A phenylalanine on a target helix lay at the heart of this site, ringed by framework and CDR3 side chains of a nanobody. The target was a pyridoxamine 5'-phosphate oxidase N-terminal domain-containing protein from Actinomycetota.

Target sequence: MAIADEQFISFTTFRRSGEAVATPTWVVAVSDGRVGFWTAMDTGKTKRLAHTPRVLLQPSDRRGKVKDSTTPVEGTAEMVRSGALFDEVQGRVREKYGFMTKVTKVLSTLGPQGRKGLTYADTVVLVRLAEQAG

Starting nanobody: EVQLVESGGRLVRTGGSLRLSCAASGRTDGIDSNGWFRQAPGKEREVVAAIYRDGSITWHADFVKGRFTISRDNAKNTVYLQMNSLKPEDTAVYYCAAEVWNPRRGFYKIYWGQGTQVTVSS

Computed backbone of the complex, before any changes:
């Protein structure tokens, strides 16, 4: 099963010290062959990605417990906050995860844009997976 | 597959209270989240409240916040919507919904109930 088809993934970013920090995230396929998800810019993962783009992705449950018999896949992440790929990932997340995507807006003091999800999902992470043979 | 049956909709006066129920049957162990929606005549269906199966997050739309409460009884596979301080603007058909993960297709599938009418009179 491709990582983009998973329900949840454990997404690992790294501190400058090299210490790994894993958090559970959603995941979607991106039309350019990458995978992506949305997050808020003011998070630990986005701060770590600003200096260290290396990441690990592994299938997990909602709480981040990795699935038995899986191994992490290495990738290189970048962040976008507008543009065609940003809009694509926003749409694919809403399509894949349904009406619960509105729950994540609780992290923002939403005005008229709340149903659009932009405040709590103001950042898209795009990940190119290493050695994607299949 | 999942079947959802709403009940409890009726005529109530302004300021009154009502509890809606949504009983789930079939393959209910796959339900990850539930929601209540409503649709008034000539309007689009809109989400009212939502809840994760594990109770970790509940959400209510701003237009019902402080008045409506979603809850779930996992032992009974039943989701509730407690509606207090009802207003004429709350008049609508109320639908319950469930999201079930489809690992083969990689998307959540949404199941809908048939709806139950709530009418709030002045």
């Amino acid at each position: 099963m491709a990582i983009a088809d998973e329900q949840f993934i454990s997404f690992t970013t790294f501190r400058r010290s090299g210490e790994a920090v894993a958090t559970p995230t959603w995941v979607v396929a991106v039309s350019d062959g990458r995978v992506g998800f949305w997050t808020a810019m003011d998070t630990g993962k986005t701060k770590r990605l600003a200096h260290t783009p290396r990441v690990l992705l592994q299938p997990s449950d909602r709480r981040g417990k990795v699935k038995d018999s899986t191994t992490p896949v290495e990738g290189t992440a970048e962040m976008v906050r507008s543009g065609a790929l940003f809009d694509e990932v926003q749409g694919r997340v809403r399509e894949k995860y349904g009406f619960m995507t509105k729950v994540t807006k609780v992290l923002s003091t939403l005005g008229p844009q709340g149903r659009k999800g932009l405040t709590y999902a103001d950042t898209v992470v795009l990940v190119r997976l290493a050695e994607q043979a299949g | 597959e999942v079947q959802l049956v709403e009940s409890g909709g009726r005529l109530v006066r302004t300021g009154g209270s009502l509890r809606l129920s949504c009983a789930a049957s079939g393959r209910t162990d796959g339900i990850d989240s539930n929601g209540w929606f409503r649709q008034a005549p000539g309007k689009e269906r809109e989400v009212v409240a939502a809840i994760y199966r594990d109770g970790s997050i509940t959400w209510h739309a701003d237009f019902v916040k402080g008045r409506f409460t979603i809850s779930r009884d996992n032992a009974k596979n039943t989701v509730y919507l407690q509606m207090n301080s009802l207003k004429p603007e709350d008049t609508a058909v109320y639908y319950c919904a469930a999201e079930v993960w489809n690992p083969r297709r990689g998307f959540y599938k949404i199941y809908w109930g048939q709806g139950t009418q709530v009418t709030v009179s002045s």

All structures and binding outcomes here were computed, and none was measured. Numbering runs sequentially along each chain, without an antibody scheme.

At the start, binder Phe37, Ala97, Glu99 and Ile110 surrounded that phenylalanine, target Phe99, while binder Ser33, Ala50 and Tyr52 met its neighbour Met100. Each trial made one mutation in the parent, the best design up to that point, and was judged against it.

## Trial 1: N34P

N34P in CDR1 gave much lower predicted affinity. Asn34 had only grazed target Phe99, yet the variant could not be placed reliably. Proline lacks a backbone NH and restricts backbone angles, so it may have disturbed the nanobody's own structure.

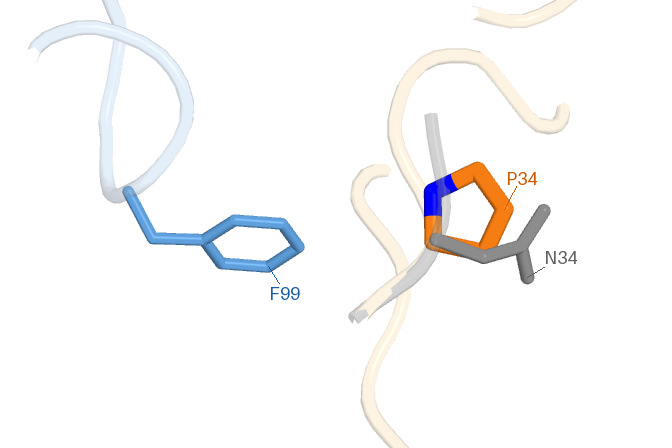
N34P overlaid on the parent's pose near target Phe99, with the old side chain gray, the new one orange and the target blue. The close-ups each come from a single predicted structure, whose polar contacts are dashed; the discussion ignores those that don't recur across predictions.

## Trial 2: E99K

E99K in CDR3 was predicted to be strongly deleterious. Binder Glu99 had rested against target Gly98 and Phe99 and hydrogen-bonded to the latter's backbone. Lysine cannot accept a hydrogen bond as a carboxylate does, which may be why no dependable complex emerged.

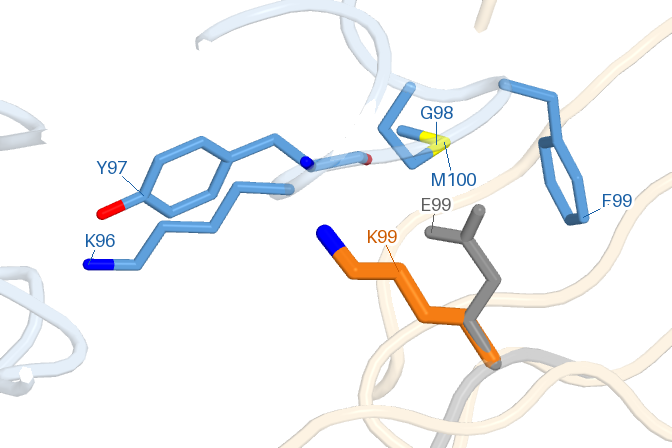
E99K overlaid on the parent's pose, beside target Lys96 through Met100.

## Trial 3: W101T

With W101T in CDR3, predicted affinity was far lower. Trp101 had lain against target Glu6, Gln7 and Lys96, whereas the variant's binding mode was uncertain. Threonine was probably too small to span these separate stretches of the target.

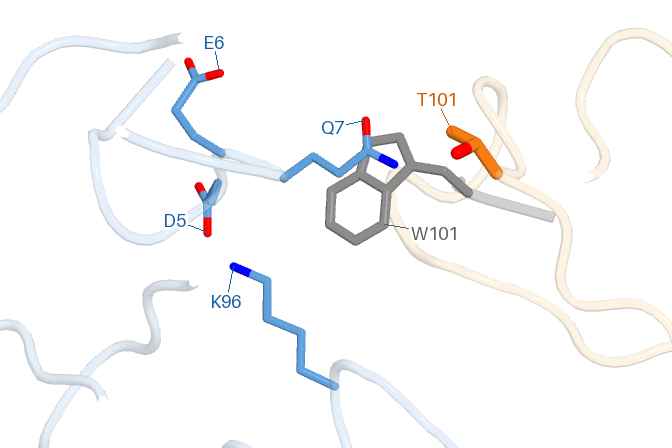
W101T overlaid on the parent's pose, with target Asp5, Glu6, Gln7 and Lys96.

## Trial 4: I110W

The CDR3 mutation I110W was predicted to be highly deleterious. Ile110 had touched target Phe99, and no trustworthy arrangement was found with tryptophan. A bulky indole may have overcrowded the space around the phenylalanine.

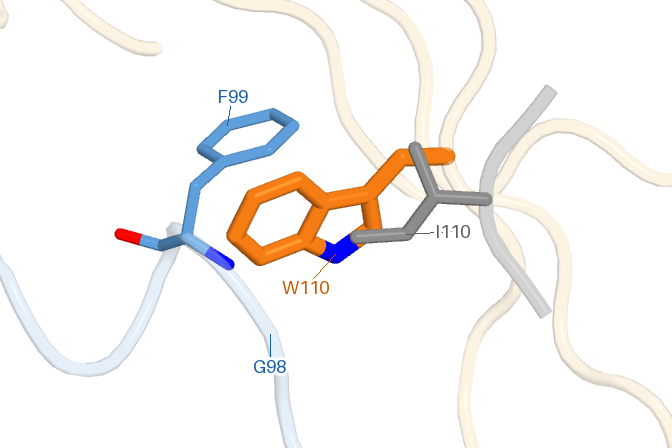
I110W beside target Gly98 and Phe99.

## Trial 5: E99V

E99V lowered predicted affinity sharply, leaving the complex poorly defined. Valine removed the carboxylate without adding a positive charge. Alongside the lysine result, this suggested that losing the hydrogen bond to the target Phe99 backbone was costly in itself.

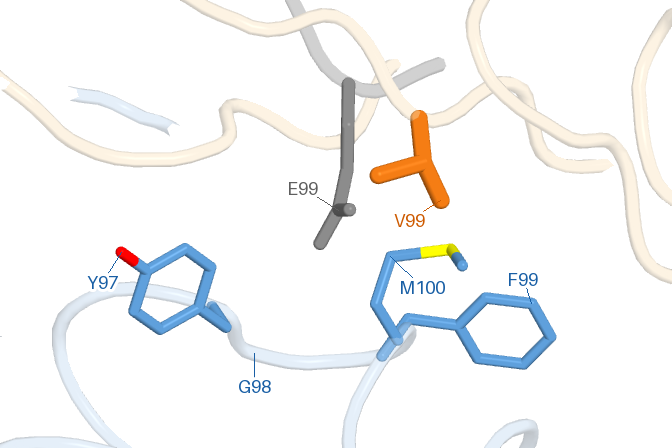
E99V with target Tyr97 through Met100.

## Trial 6: I110T

I110T was predicted to be beneficial and was carried forward. Threonine, like isoleucine, packed against target Phe99. It is also branched at the beta carbon, but smaller and more polar, and may have fitted more comfortably, although the unchanged contact did not explain the gain.

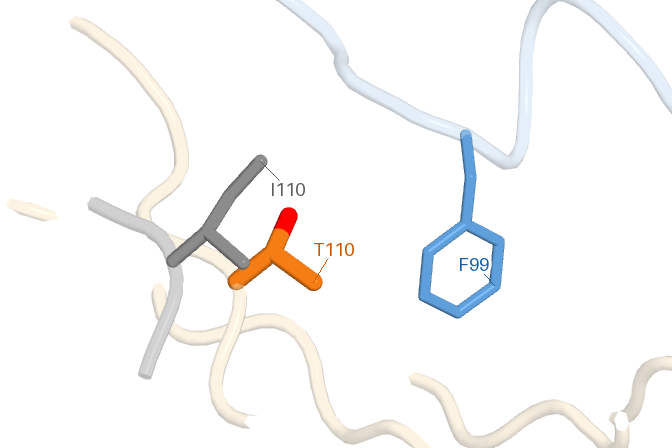
I110T next to target Phe99.

## Trial 7: D32Y

Predicted affinity was much lower after D32Y in CDR1. Asp32 had hydrogen-bonded to target Gln7; tyrosine instead leaned on Gln7 and Phe8, and binder Phe107 gained contact with target Glu95. The added packing apparently could not replace a small, acidic hydrogen-bond acceptor near target Arg62.

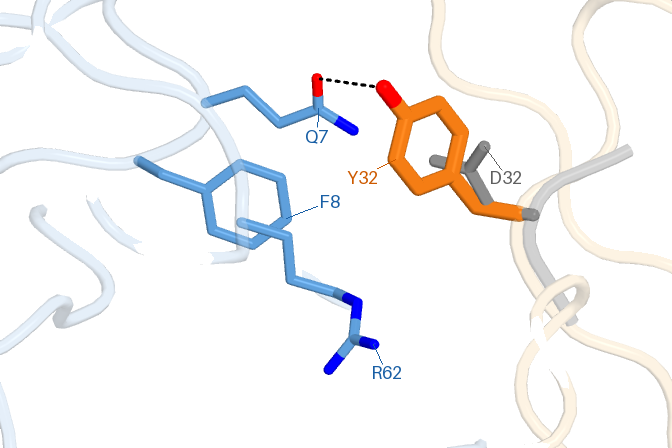
D32Y among target Gln7, Phe8 and Arg62.

## Trial 8: E99K

E99K, now in the Thr110 parent, was again predicted to be strongly deleterious. Glutamate had still been bonded to the target Phe99 backbone, and the lysine variant had no reliable placement. The mutation at binder position 110 had not made lysine acceptable here.

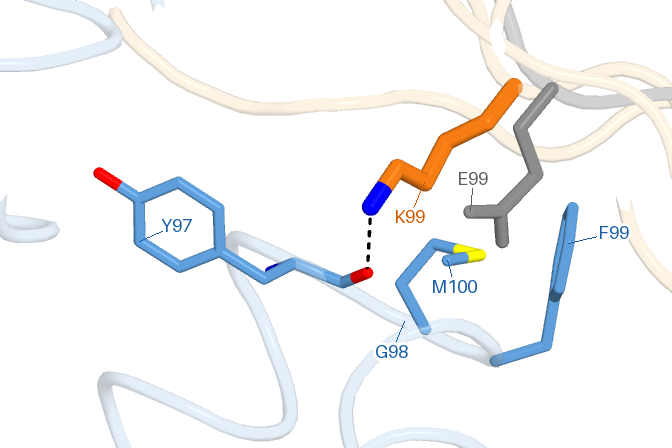
E99K alongside target Tyr97 through Met100.

## Trial 9: W101K

W101K brought far lower predicted affinity. Lysine kept tryptophan's contact with target Gln7 but lost Glu6 and Lys96. New packing of binder Phe107 on target Glu95, and binder Tyr108 on target Lys96, did not compensate. A thin, flexible chain seemed a poor substitute for a broad ring.

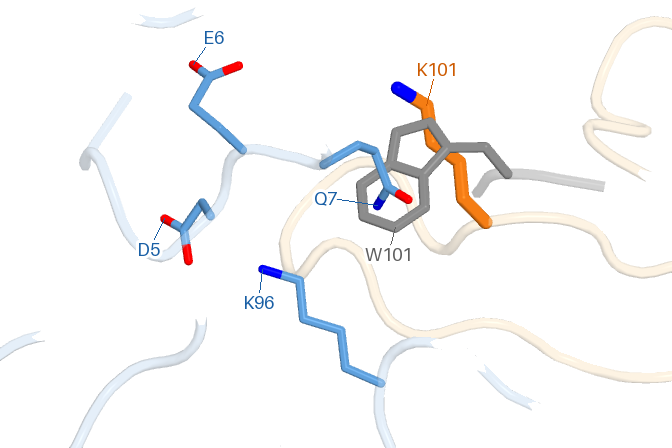
W101K with target Asp5, Glu6, Gln7 and Lys96.

## Trial 10: W59F

W59F in CDR2 was predicted to be neutral, so the parent stayed. Tryptophan had contacted target Val103; phenylalanine also reached Val106 and Leu107, while binder Asp32 gained a salt bridge to target Arg62. Either aromatic ring appeared to suit this hydrophobic patch.

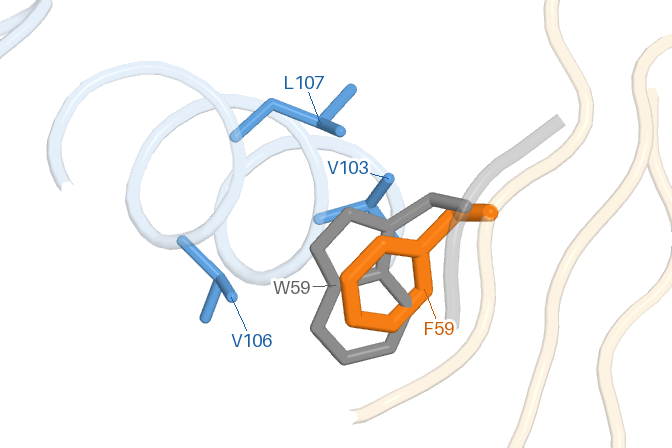
W59F near target Val103, Val106 and Leu107.

## Trial 11: T110A

T110A left predicted affinity about the same and was not kept. Alanine merely brushed target Phe99, where threonine had packed, and the salt bridge from binder Asp32 to target Arg62 appeared here too. Avoiding bulk at position 110 seemed to matter more than close packing.

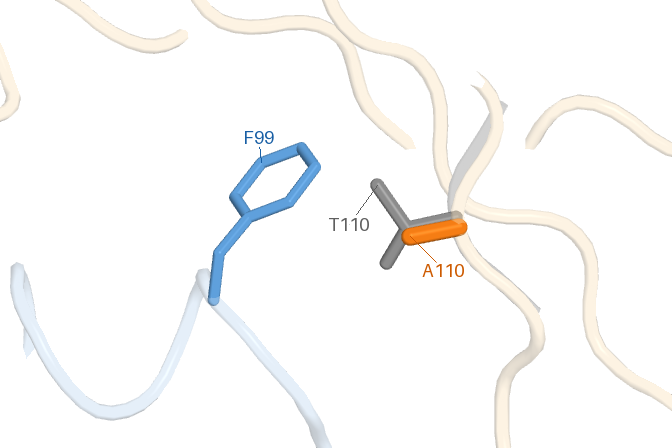
T110A beside target Phe99.

## Trial 12: G106Q

The prediction for G106Q in CDR3 was neutral, and glycine remained. Gly106 had made only glancing contact with target Lys96, while glutamine reached target Asp5. There was evidently room for a side chain, but the new contact brought no clear advantage.

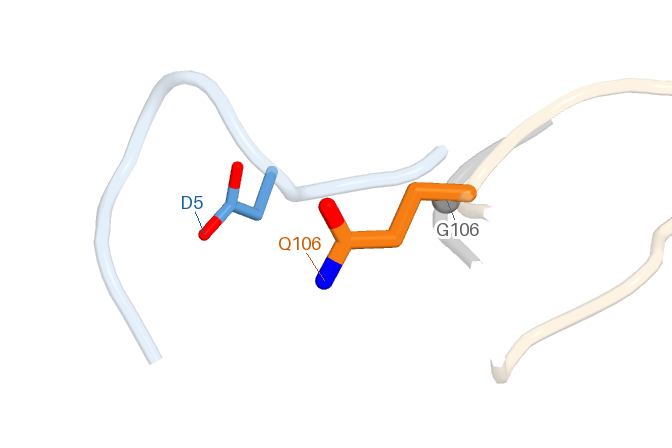
G106Q next to target Asp5.

## Trial 13: F107R

F107R in CDR3 gave higher predicted affinity, and this variant became the parent. Phenylalanine had rested on target Lys96. Arginine preserved that contact and added packing and a salt bridge with target Glu95. Its long chain and positive tip plausibly suited this charged stretch of helix.

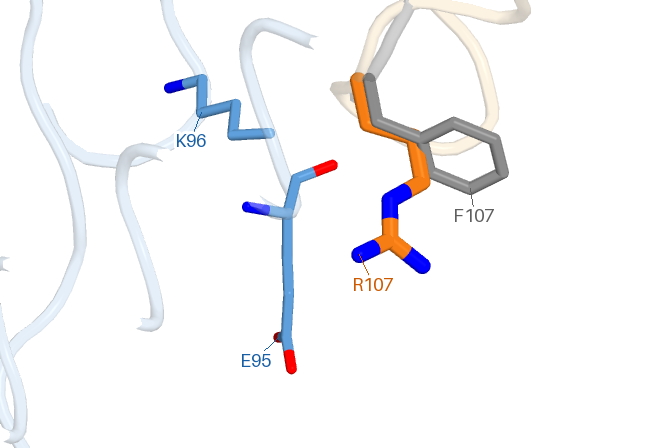
F107R with target Glu95 and Lys96.

## Trial 14: W101D

W101D was predicted to be severely deleterious. Tryptophan's contacts with target Glu6, Gln7 and Lys96 gave way to an uncertain complex. Losing the ring was probably the main cost, perhaps compounded by repulsion from target Asp5 and Glu6.

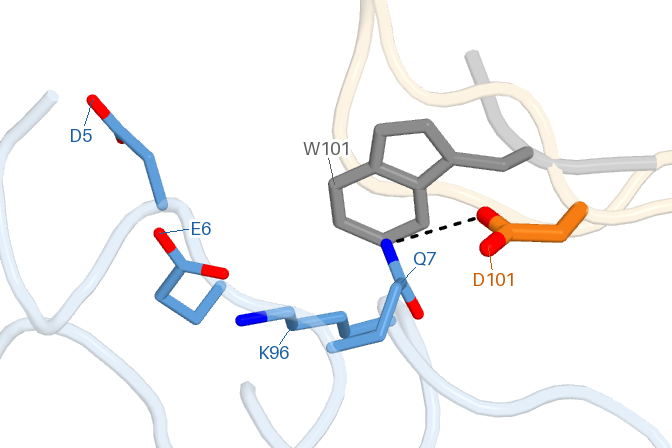
W101D among target Asp5, Glu6, Gln7 and Lys96.

## Trial 15: W101K

Repeated in the Arg107 parent, W101K again gave much lower predicted affinity, this time without a credible docking arrangement. Neutral, negative and positive replacements had all fared badly, pointing to tryptophan's size and flat surface as the likely requirement.

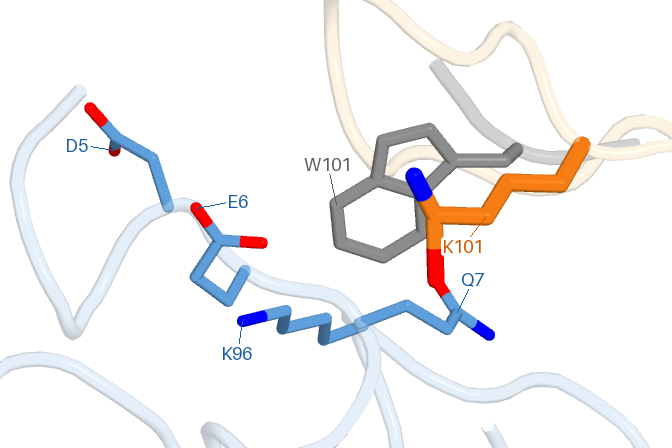
W101K near target Asp5, Glu6, Gln7 and Lys96.

## Trial 16: Y52N

Y52N in CDR2 was predicted to be deleterious. Tyrosine had packed against target Arg62 and Met100; asparagine scarcely reached Met100, and the nanobody shifted. Binder Ser56 lost its hydrogen bond to target Arg62 and binder Thr110 its packing on target Phe99, although binder Asp32 gained a salt bridge to Arg62. The ring may have helped set the binder's orientation.

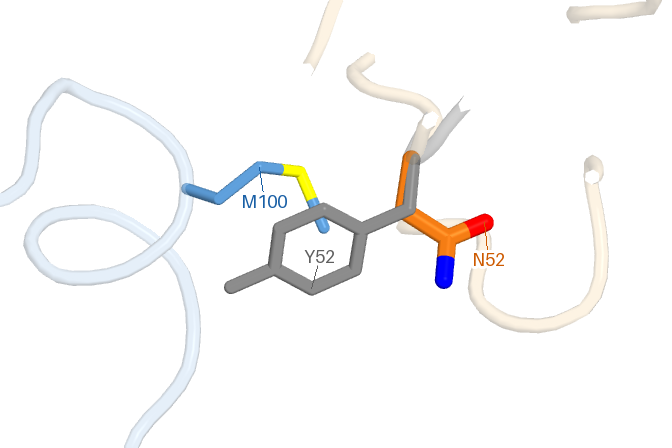
Y52N beside target Met100, with the parent overlaid on the variant's pose.

## Trial 17: E99D

Predicted affinity was higher with E99D, which was kept. Aspartate retained glutamate's packing on target Gly98 and Phe99 and its hydrogen bond to the Phe99 backbone, and also bonded to the Met100 backbone. The shorter side chain probably positioned the carboxylate better. Elsewhere, binder Phe37 gained contact with target Lys102, while binder Arg107 lost its packing on target Glu95.

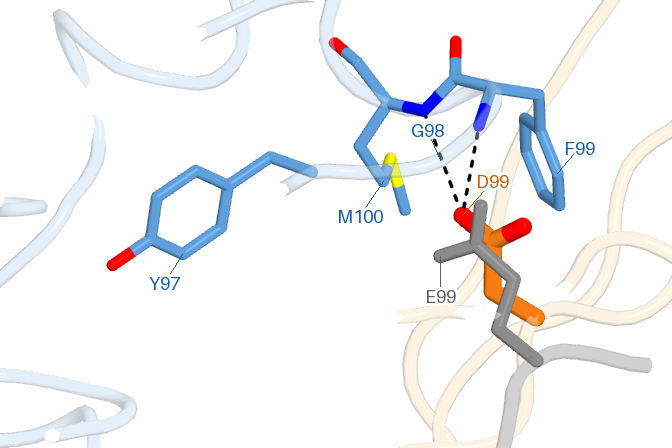
E99D with target Tyr97 through Met100.

## The best design

The best design combined I110T, F107R and E99D. Its predicted affinity was far higher than that of the start, and its interface was modelled with confidence.

Final sequence: EVQLVESGGRLVRTGGSLRLSCAASGRTDGIDSNGWFRQAPGKEREVVAAIYRDGSITWHADFVKGRFTISRDNAKNTVYLQMNSLKPEDTAVYYCAADVWNPRRGRYKTYWGQGTQVTVSS

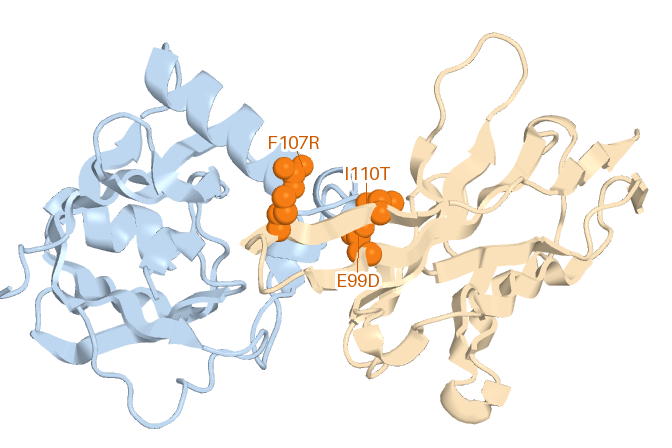
The final complex, with the target pale blue, the binder pale orange and the side chains that differ from the start as orange spheres.

## What this target wanted

The predictions favored a binder built around target Phe99 and Met100. Binder position 99 called for a carboxylate facing their backbone, preferably aspartate. Position 110 suited a small residue: threonine, which in the final complex also hydrogen-bonded to the target Phe99 backbone, or alanine, which did about as well.

Around this centre, the predictions favored aromatic binder residues: Trp101 across target Glu6, Gln7 and Lys96, Tyr52 against target Arg62 and Met100, and tryptophan or phenylalanine at position 59 on target Val103. Aspartate was preferred to tyrosine at binder position 32, and arginine to phenylalanine at 107, although arginine's salt bridge was absent from the final interface. Binder Phe37 and Tyr108 also made contacts but were never varied.

The predicted liabilities in the binder were loss of the acid at 99, loss of the ring at 101 or 52, a bulky aromatic at 110 or 32, and proline at 34.